A tryptophan lies at the middle of the site examined here on a HAD domain-containing protein from Chitinibacteraceae, with greasy side chains on one side and a cluster of aspartates on the other.

Target sequence: MDPKSSIFIYLDFDGVLHQDGEPAIDENGRLCKNPNLFCWLDDLQHVLNDFEDVRIIVSSDWRRLFEDETLIRLLGNVGSRFSGVVECTNSERYVEILQDASNRKIIYWLAIDDHESIEVAAPSDERLIFCRPDKGIGELAKQEELKQKIRALQKKIQSP

Starting minibinder, 64 residues: MKYEEVRSYANDVAAALKQPEKLTSSERKFLTAIFTAAQNDLMLEIPERTEADFLRILRRVLGR

Predicted complex (target, then binder):
């Protein structure tokens, strides 16, 4: 795989693949489950099925909680696209992604995220796809935006 | 940090999230990510560095 011609997606989890769970304890003193965990993963898979050479770099805080092997497993059928995690630098999300893309010399990338720094930057940076945290990539308009942006990058790769 | 330890902090996390003015956007997302993962028994042990950051944020916000 030639990283100069590959398309990379910096993928957040919370607010993108599912809505956050509420911190709560049930009647038995156990944490209340989030029944919707990864509920939008199938939507992402559906979008990406048309695009064989799209790779994923995990930008989610979940990279701080789990090893790569676990992240790959959690991503299910999308996990075969896994290409690493963003290095933790204590910078805000958008800056961390910019630094990672620069360090990896990635030319063609998109970021899917609900972080405030992504929201603020998205009007000025077409590489950013800001998700509403309560709809994530499950929102059809965001799925269409992702498809259109991948196709635009594919055209750039073919006609540099 | 194991599930039993995360559960012991559930009320503290809820209290900290009610004071959003004391959290950066990144800190808020970090606190909720730990709980979201733990709620479905996905996390058996939180790495030491992550645990330290988690506890530092809680202590600061809650005045401990």
């Amino acid at each position: 795989m030639d990283p100069k011609s590959s398309i990379f997606i910096y993928l957040d989890f919370d607010g993108v693949l599912h809505q956050d769970g509420e911190p709560a304890i049930d009647e038995n003193g156990r944490l209340c489950k989030n029944p919707n965990l990864f509920c939008w993963l199938d939507d992402l898979q559906h979008v990406l099925n048309d695009f064989e050479d799209v790779r994923i770099i995990v930008s989610s805080d979940w990279r701080r909680l789990f090893e790569d092997e676990t992240l790959i497993r959690l991503l299910g059928n999308v996990g075969s696209r896994f290409s690493g995690v963003v290095e933790c630098t204590n910078s805000e999300r958008y800056v961390e992604i910019l630094q990672d893309a620069s360090n990896r010399k990635i030319i063609y990338w998109l970021a899917i995220d609900d972080h405030e720094s992504i929201e603020v930057a998205a009007p000025s940076d077409e590489r950013l796809i800001f998700c509403r945290p309560d709809k994530g990539i499950g929102e059809l308009a965001k799925q269409e935006e992702l498809k259109q942006k991948i196709r635009a990058l594919q055209k750039k790769i073919q006609s540099p | 940090m194991k599930y039993e330890e995360v559960r012991s902090y559930a009320n503290d996390v809820a209290a900290a999230l009610k004071q959003p003015e004391k959290l950066t956007s990144s800190e808020r997302k970090f606190l909720t990510a730990i709980f979201t993962a733990a709620q479905n028994d996905l996390m058996l042990e939180i790495p030491e560095r992550t645990e330290a950051d988690f506890l530092r944020i809680l202590r600061r916000v809650l005045g401990r």

The binder's second helix lay across the site, from the target's Asp12 and Asp114, past Trp62, to Leu65 and Phe66. Its first helix rested near the target's Pro23 and Leu31. Every structure and every change in binding was predicted computationally, not measured. Each variant was compared with the template, the best design up to that point.

## Variant 1

Changing Ser26 to Ala and Ala37 to Val ranked far worse. Ser26 had hydrogen-bonded to the target's Glu92 and His115, which alanine's methyl group could not do. Val37 still touched the target's Trp62 and Phe66, but binder Leu42 lost Phe66 and Leu74. Either the missing hydroxyl or the added bulk could have been responsible.

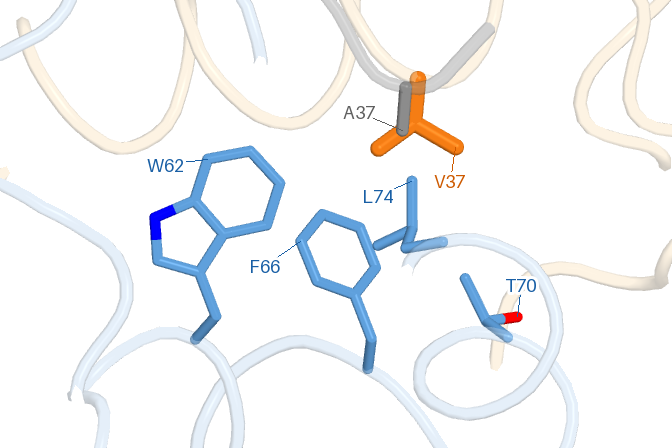
Ala37 to Val near the target's Trp62 and Phe66, with the old side chain gray, the new one orange and target residues blue. Throughout, dashed lines are the polar contacts of just the one model drawn; the description keeps to bonds found in a majority of the models.

## Variant 2

With Phe35 to Arg and Leu44 to Phe, the modelled interface improved. Arg35 kept the packing on the target's Pro23 and Leu31 and added a hydrogen bond to the Gly21 backbone. Leu44 had made no lasting contact, whereas Phe44 reached the target's Leu65 and Phe66, a nonpolar patch well suited to a ring. Both edits entered the template.

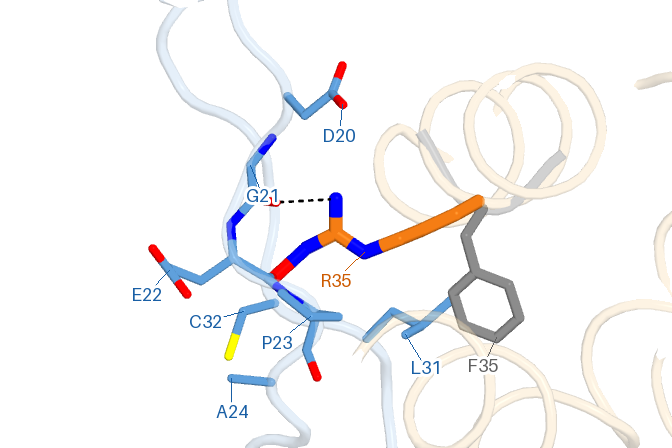
Phe35 to Arg beside the target's Gly21, Pro23 and Leu31.

## Variant 3

Ala37 to Pro with Thr50 to Ser was strongly disfavored by the calculation. The binder shifted, and position 37 lost the target's Trp62 and Phe66. Ser50 bonded to the backbone of the target's Arg64, which threonine had only grazed, but binder Ser25 left His115 and Glu116 at the far end. The pair was dropped.

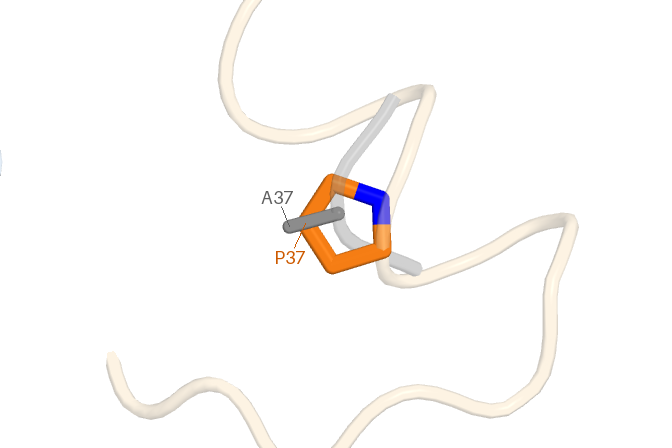
Ala37 to Pro, with the old binder overlaid on the new pose and no target residue near enough to draw.

## Variant 4

Gln39 to Ile and Phe44 to Glu were together predicted to diminish binding. Gln39 had lain along the target's loop from Leu31 to Asn34, hydrogen-bonding to the Cys32 backbone; isoleucine, with no amide, only packed on Pro23 and Leu31. Glu44 gave up the target's Leu65 and Phe66, plausibly because a charge suits that patch poorly.

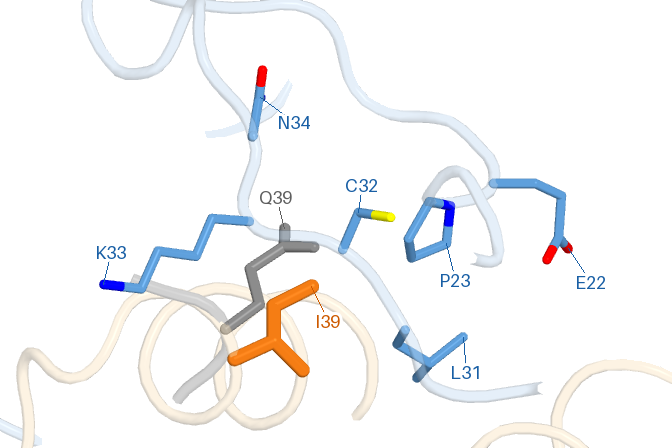
Gln39 to Ile beside the target's Pro23, Leu31 and Cys32.

## Variant 5

The combination of Arg7 to Leu and Thr32 to Ser ranked worse. Leu7 removed a positive charge from beside the target's Arg30, which might have been expected to help. Ser32 hydrogen-bonded to the target's Asp20 but lacked threonine's packing on Asp14 and Asp20, so the lost methyl group may have mattered.

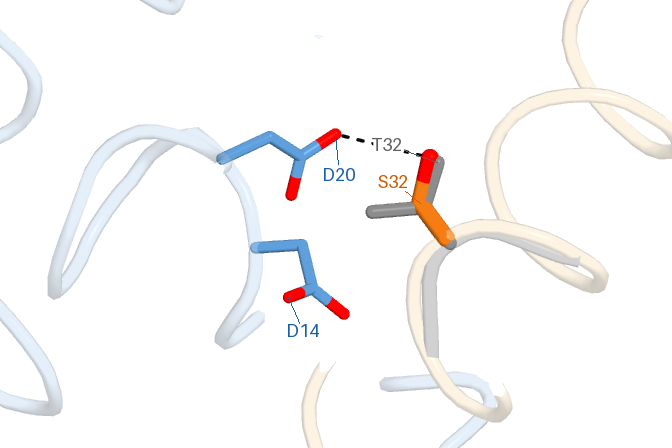
Thr32 to Ser beside the target's Asp14 and Asp20.

## Variant 6

The modelled interface deteriorated sharply with Lys29 to Ala and Gln39 to Ile. Lys29 had formed salt bridges with the target's Asp12 and Asp114, bonded to the Asp14 backbone and packed on His115. Alanine left that acidic pocket without a counter-charge, and Ile39 again missed the target's Cys32 backbone. The drop exceeded that of variant 4, which shared Ile39, suggesting that the lysine was the heavier loss.

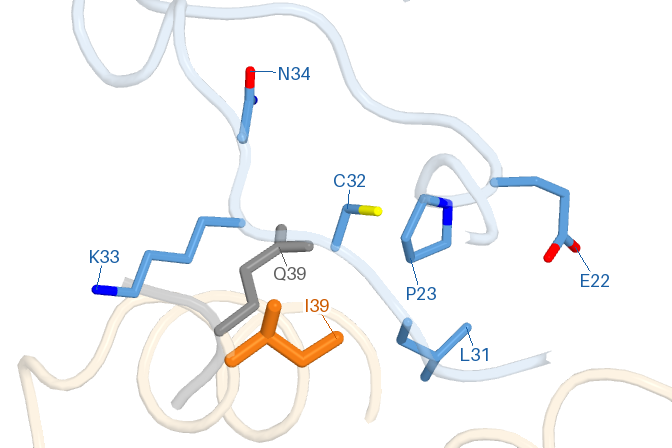
Gln39 to Ile among the target's Pro23, Leu31, Cys32 and Lys33.

## Variant 7

Ala37 to Pro, now with Ile46 to Leu, was favored by the calculation. Here Pro37 stayed against the target's Trp62 and Phe66, and proline rings often sit well on aromatic faces. Leu46 touched the target's Leu65 less than isoleucine had, so the contacts did not explain the gain. The contrast with variant 3 suggested that Ser50 had done the harm there, or that proline needed Leu46. Both edits were carried forward.

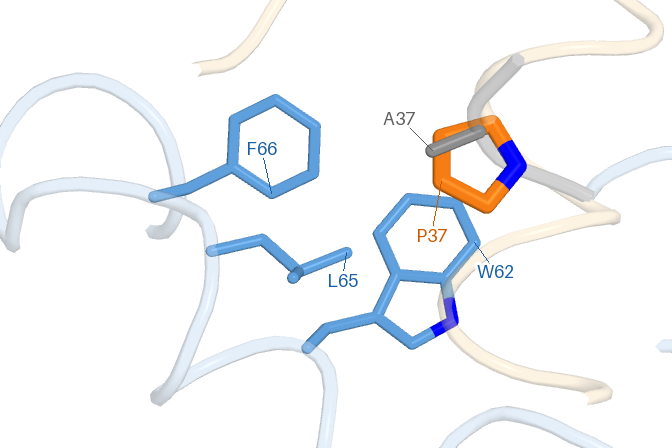
Ala37 to Pro against the target's Trp62, Leu65 and Phe66.

## Variant 8

Lys29 to Ile plus Asp41 to Leu was predicted to diminish binding greatly. Stripped of the charge that paired with the target's Asp12 and Asp114, position 29 lay against Arg64 and Asn90 in a shifted pose. Asp41 had only brushed the target's Lys33, and Leu41 found Phe66, but that packing evidently could not compensate.

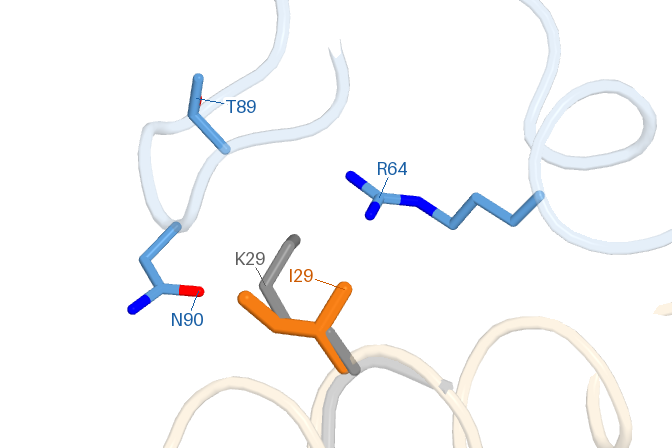
Lys29 to Ile near the target's Arg64 and Asn90, with the old binder overlaid on the new pose.

## Variant 9

A variant carrying Thr32 to Gln and Arg35 to Glu ranked far worse. Thr32 had fitted against the target's Asp14 and Asp20, and Arg35 against Ala24. No reliable binding position emerged, leaving the new contacts unknown. Glutamine may have been too long, or glutamate repelled by the target's acidic Asp20 and Glu22.

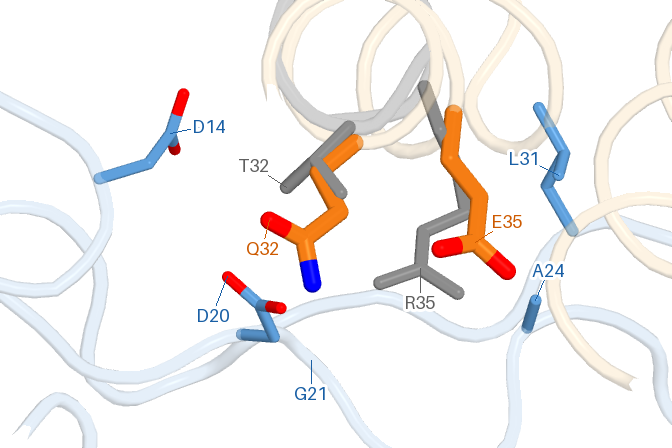
Thr32 to Gln and Arg35 to Glu, overlaid on the template's pose near the target's Asp14, Asp20 and Ala24.

## Variant 10

Arg7 to Ala with Ala38 to Ile left the ranking essentially unchanged. Both original residues had only skimmed the target's Leu31; Ala7 withdrew from it while Ile38 packed against it. Unless the effects cancelled, neither position contributed much. The template was retained.

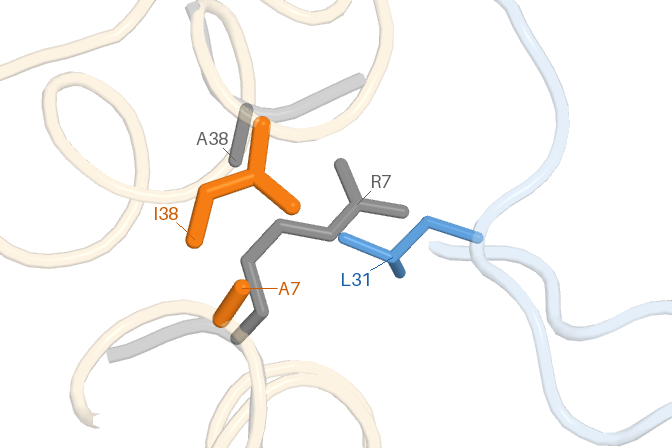
Arg7 to Ala and Ala38 to Ile around the target's Leu31.

## Variant 11

Predicted binding held about level after Ala10 to Ile and Ser25 to Asn, and neither was adopted. Ile10 packed on the target's Leu31 as alanine had. Asn25 preserved the hydrogen bond to the target's Glu116 backbone but lost His115, so a second small polar residue seemed adequate here.

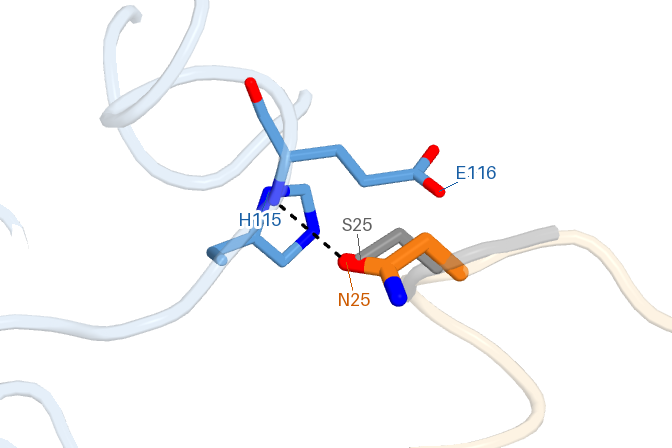
Ser25 to Asn beside the target's His115 and Glu116.

## Variant 12

The calculation heavily disfavored Phe30 to Tyr together with Thr32 to Lys, and could not place the binder with confidence. Phe30 had packed on the target's Arg64, where an added hydroxyl may not have fitted. Lysine would complement the target's Asp14 and Asp20 in charge, but perhaps overfilled the space threonine had occupied.

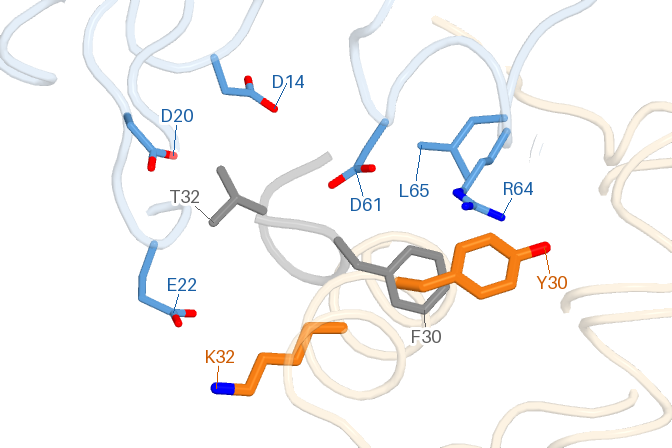
Phe30 to Tyr and Thr32 to Lys near the target's Asp14, Asp20 and Arg64.

## Variant 13

Phe30 to Gln and Ile34 to Leu ranked far below the template. The original pair had covered the target's Arg64 and Leu65, and the variant had no dependable pose. Glutamine removed a broad nonpolar face and leucine moved a branch point; either could have spoiled the fit.

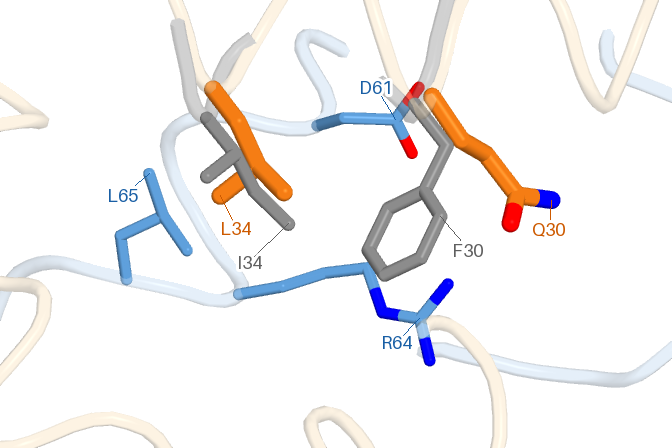
Phe30 to Gln and Ile34 to Leu, overlaid on the template's pose near the target's Arg64 and Leu65.

## Variant 14

After Arg7 to Ile and Phe44 to Tyr, the modelled interface deteriorated badly. Ile7 packed more fully on the target's Leu31, but Tyr44 left Leu65 and Phe66 and the binder moved. Since position 7 had tolerated alanine, the likelier cause was a hydroxyl directed at that greasy patch.

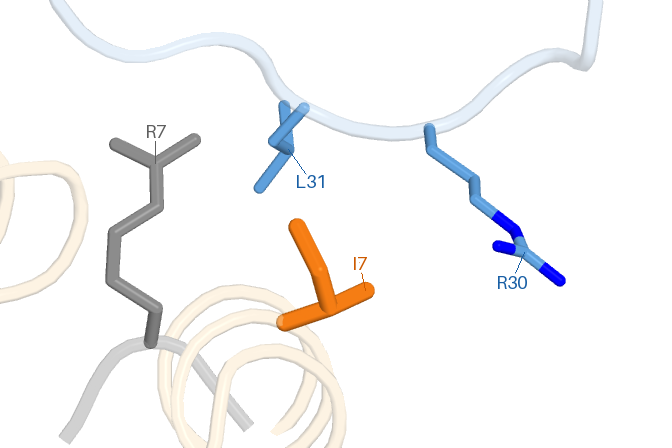
Arg7 to Ile near the target's Arg30 and Leu31, with the old binder overlaid on the new pose.

## Variant 15

Pairing Phe30 to Tyr with Asn40 to Tyr gave a far worse ranking and no trustworthy pose. Asn40 had hydrogen-bonded to the backbone of the target's Asn34 and packed on Leu37, a role a bulky ring would struggle to fill. Tyr30, replacing the ring on the target's Arg64, had also featured in variant 12 and remained equally suspect.

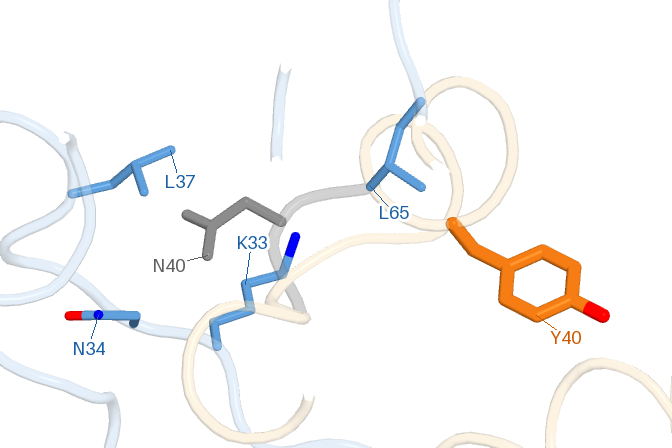
Asn40 to Tyr, overlaid on the template's pose near the target's Asn34 and Leu37.

## Variant 16

Asn40 to Phe and Phe44 to Leu were predicted to diminish binding severely, and the binder's placement became uncertain. Phe40 had no side-chain group to bond with the target's Asn34 backbone, and Leu44 removed the ring from Leu65 and Phe66. The starting design had docked with Leu44, which pointed more toward position 40.

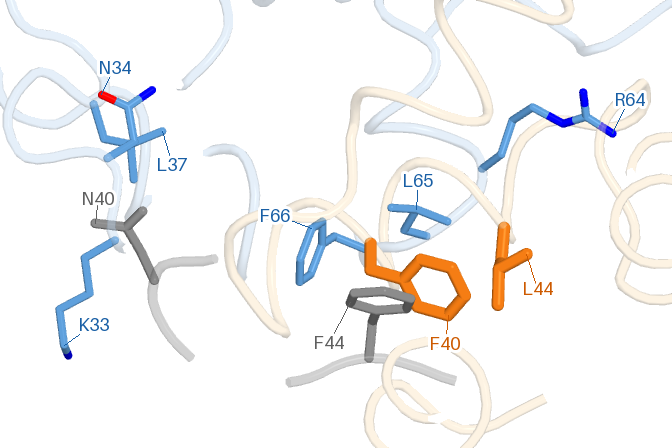
Asn40 to Phe and Phe44 to Leu, overlaid on the template's pose near the target's Asn34, Leu65 and Phe66.

## Variant 17

Arg35 to Phe with Ala38 to Leu was predicted to boost binding. Arginine had by now been touching only the target's Ala24, while the restored phenylalanine covered the nonpolar Pro23 and Leu31. Binder Gln39 regained a hydrogen bond to the target's Glu22 backbone, and Leu38, like alanine, scarcely reached Leu31. This hinted that Phe44 had driven the gain in variant 2, though neither edit there was tested alone. The variant became the template.

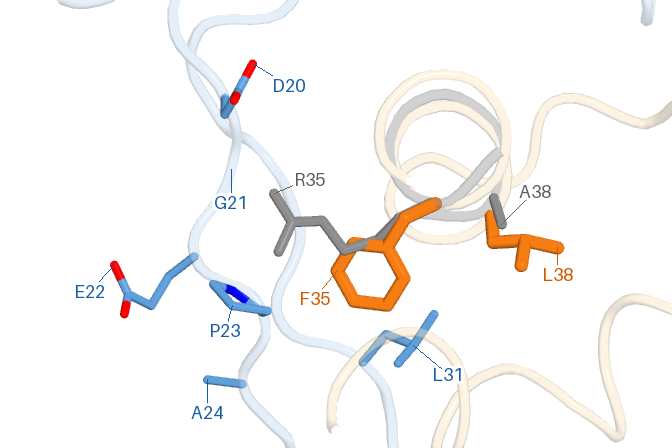
Arg35 to Phe and Ala38 to Leu near the target's Pro23, Ala24 and Leu31.

## Variant 18

Lys29 to Glu with Pro47 to Gln ranked much worse. Glu29 lost all of lysine's contacts, probably repelled by the target's Asp12 and Asp114. In the displaced pose, Gln47 engaged the target's Leu65, Phe66 and Glu67, where proline had only grazed Arg64, but the binder's first helix lost contacts with Pro23.

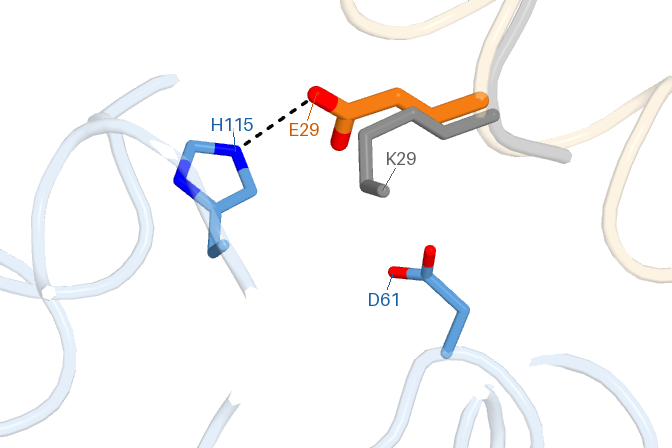
Lys29 to Glu near the target's Asp61 and His115, with the old binder overlaid on the new pose.

## What the target wants

The best design was variant 17, which ranked far better than the start and had a confidently predicted interface. Its net edits were Ala37 to Pro, Ala38 to Leu, Leu44 to Phe and Ile46 to Leu.

Final sequence: MKYEEVRSYANDVAAALKQPEKLTSSERKFLTAIFTPLQNDLMFELPERTEADFLRILRRVLGR

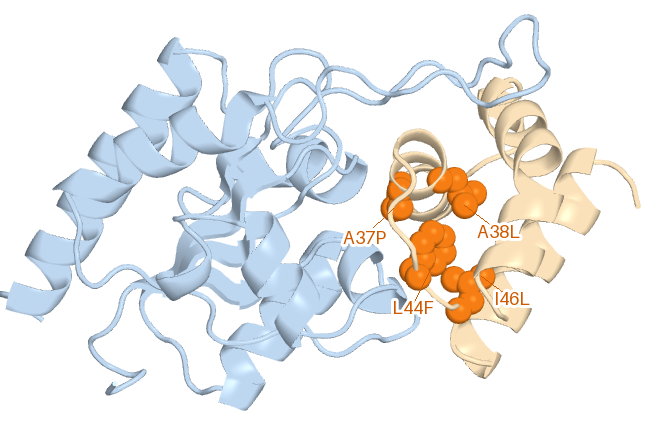
The whole final complex, with the target pale blue, the binder pale orange and side chains that differ from the start as orange spheres.

Because edits always came in pairs, preferences at single positions were inferences. The predictions most clearly favored binder Lys29 against the target's Asp12 and Asp114; every variant that replaced it fell steeply. They also favored compact or backbone-bonding polar residues: binder Ser26 at the target's His115, Thr32 at Asp14 and Asp20, Gln39 at Cys32, and Asn40 at Asn34.

The favored nonpolar contacts were binder Phe30 on the target's Arg64, Ile34 on Leu65, Phe35 on Pro23 and Leu31, Pro37 (alongside binder Leu46) on Trp62 and Phe66, and Phe44 on Leu65 and Phe66. Binder positions 7, 10, 25 and 38 appeared more forgiving.

The calculations argued against acids at binder positions 29, 35 and 44, tyrosine at 30 or 44, long side chains at 32 and aromatic rings at 40. New contacts gained by shifting the binder never made up for those lost.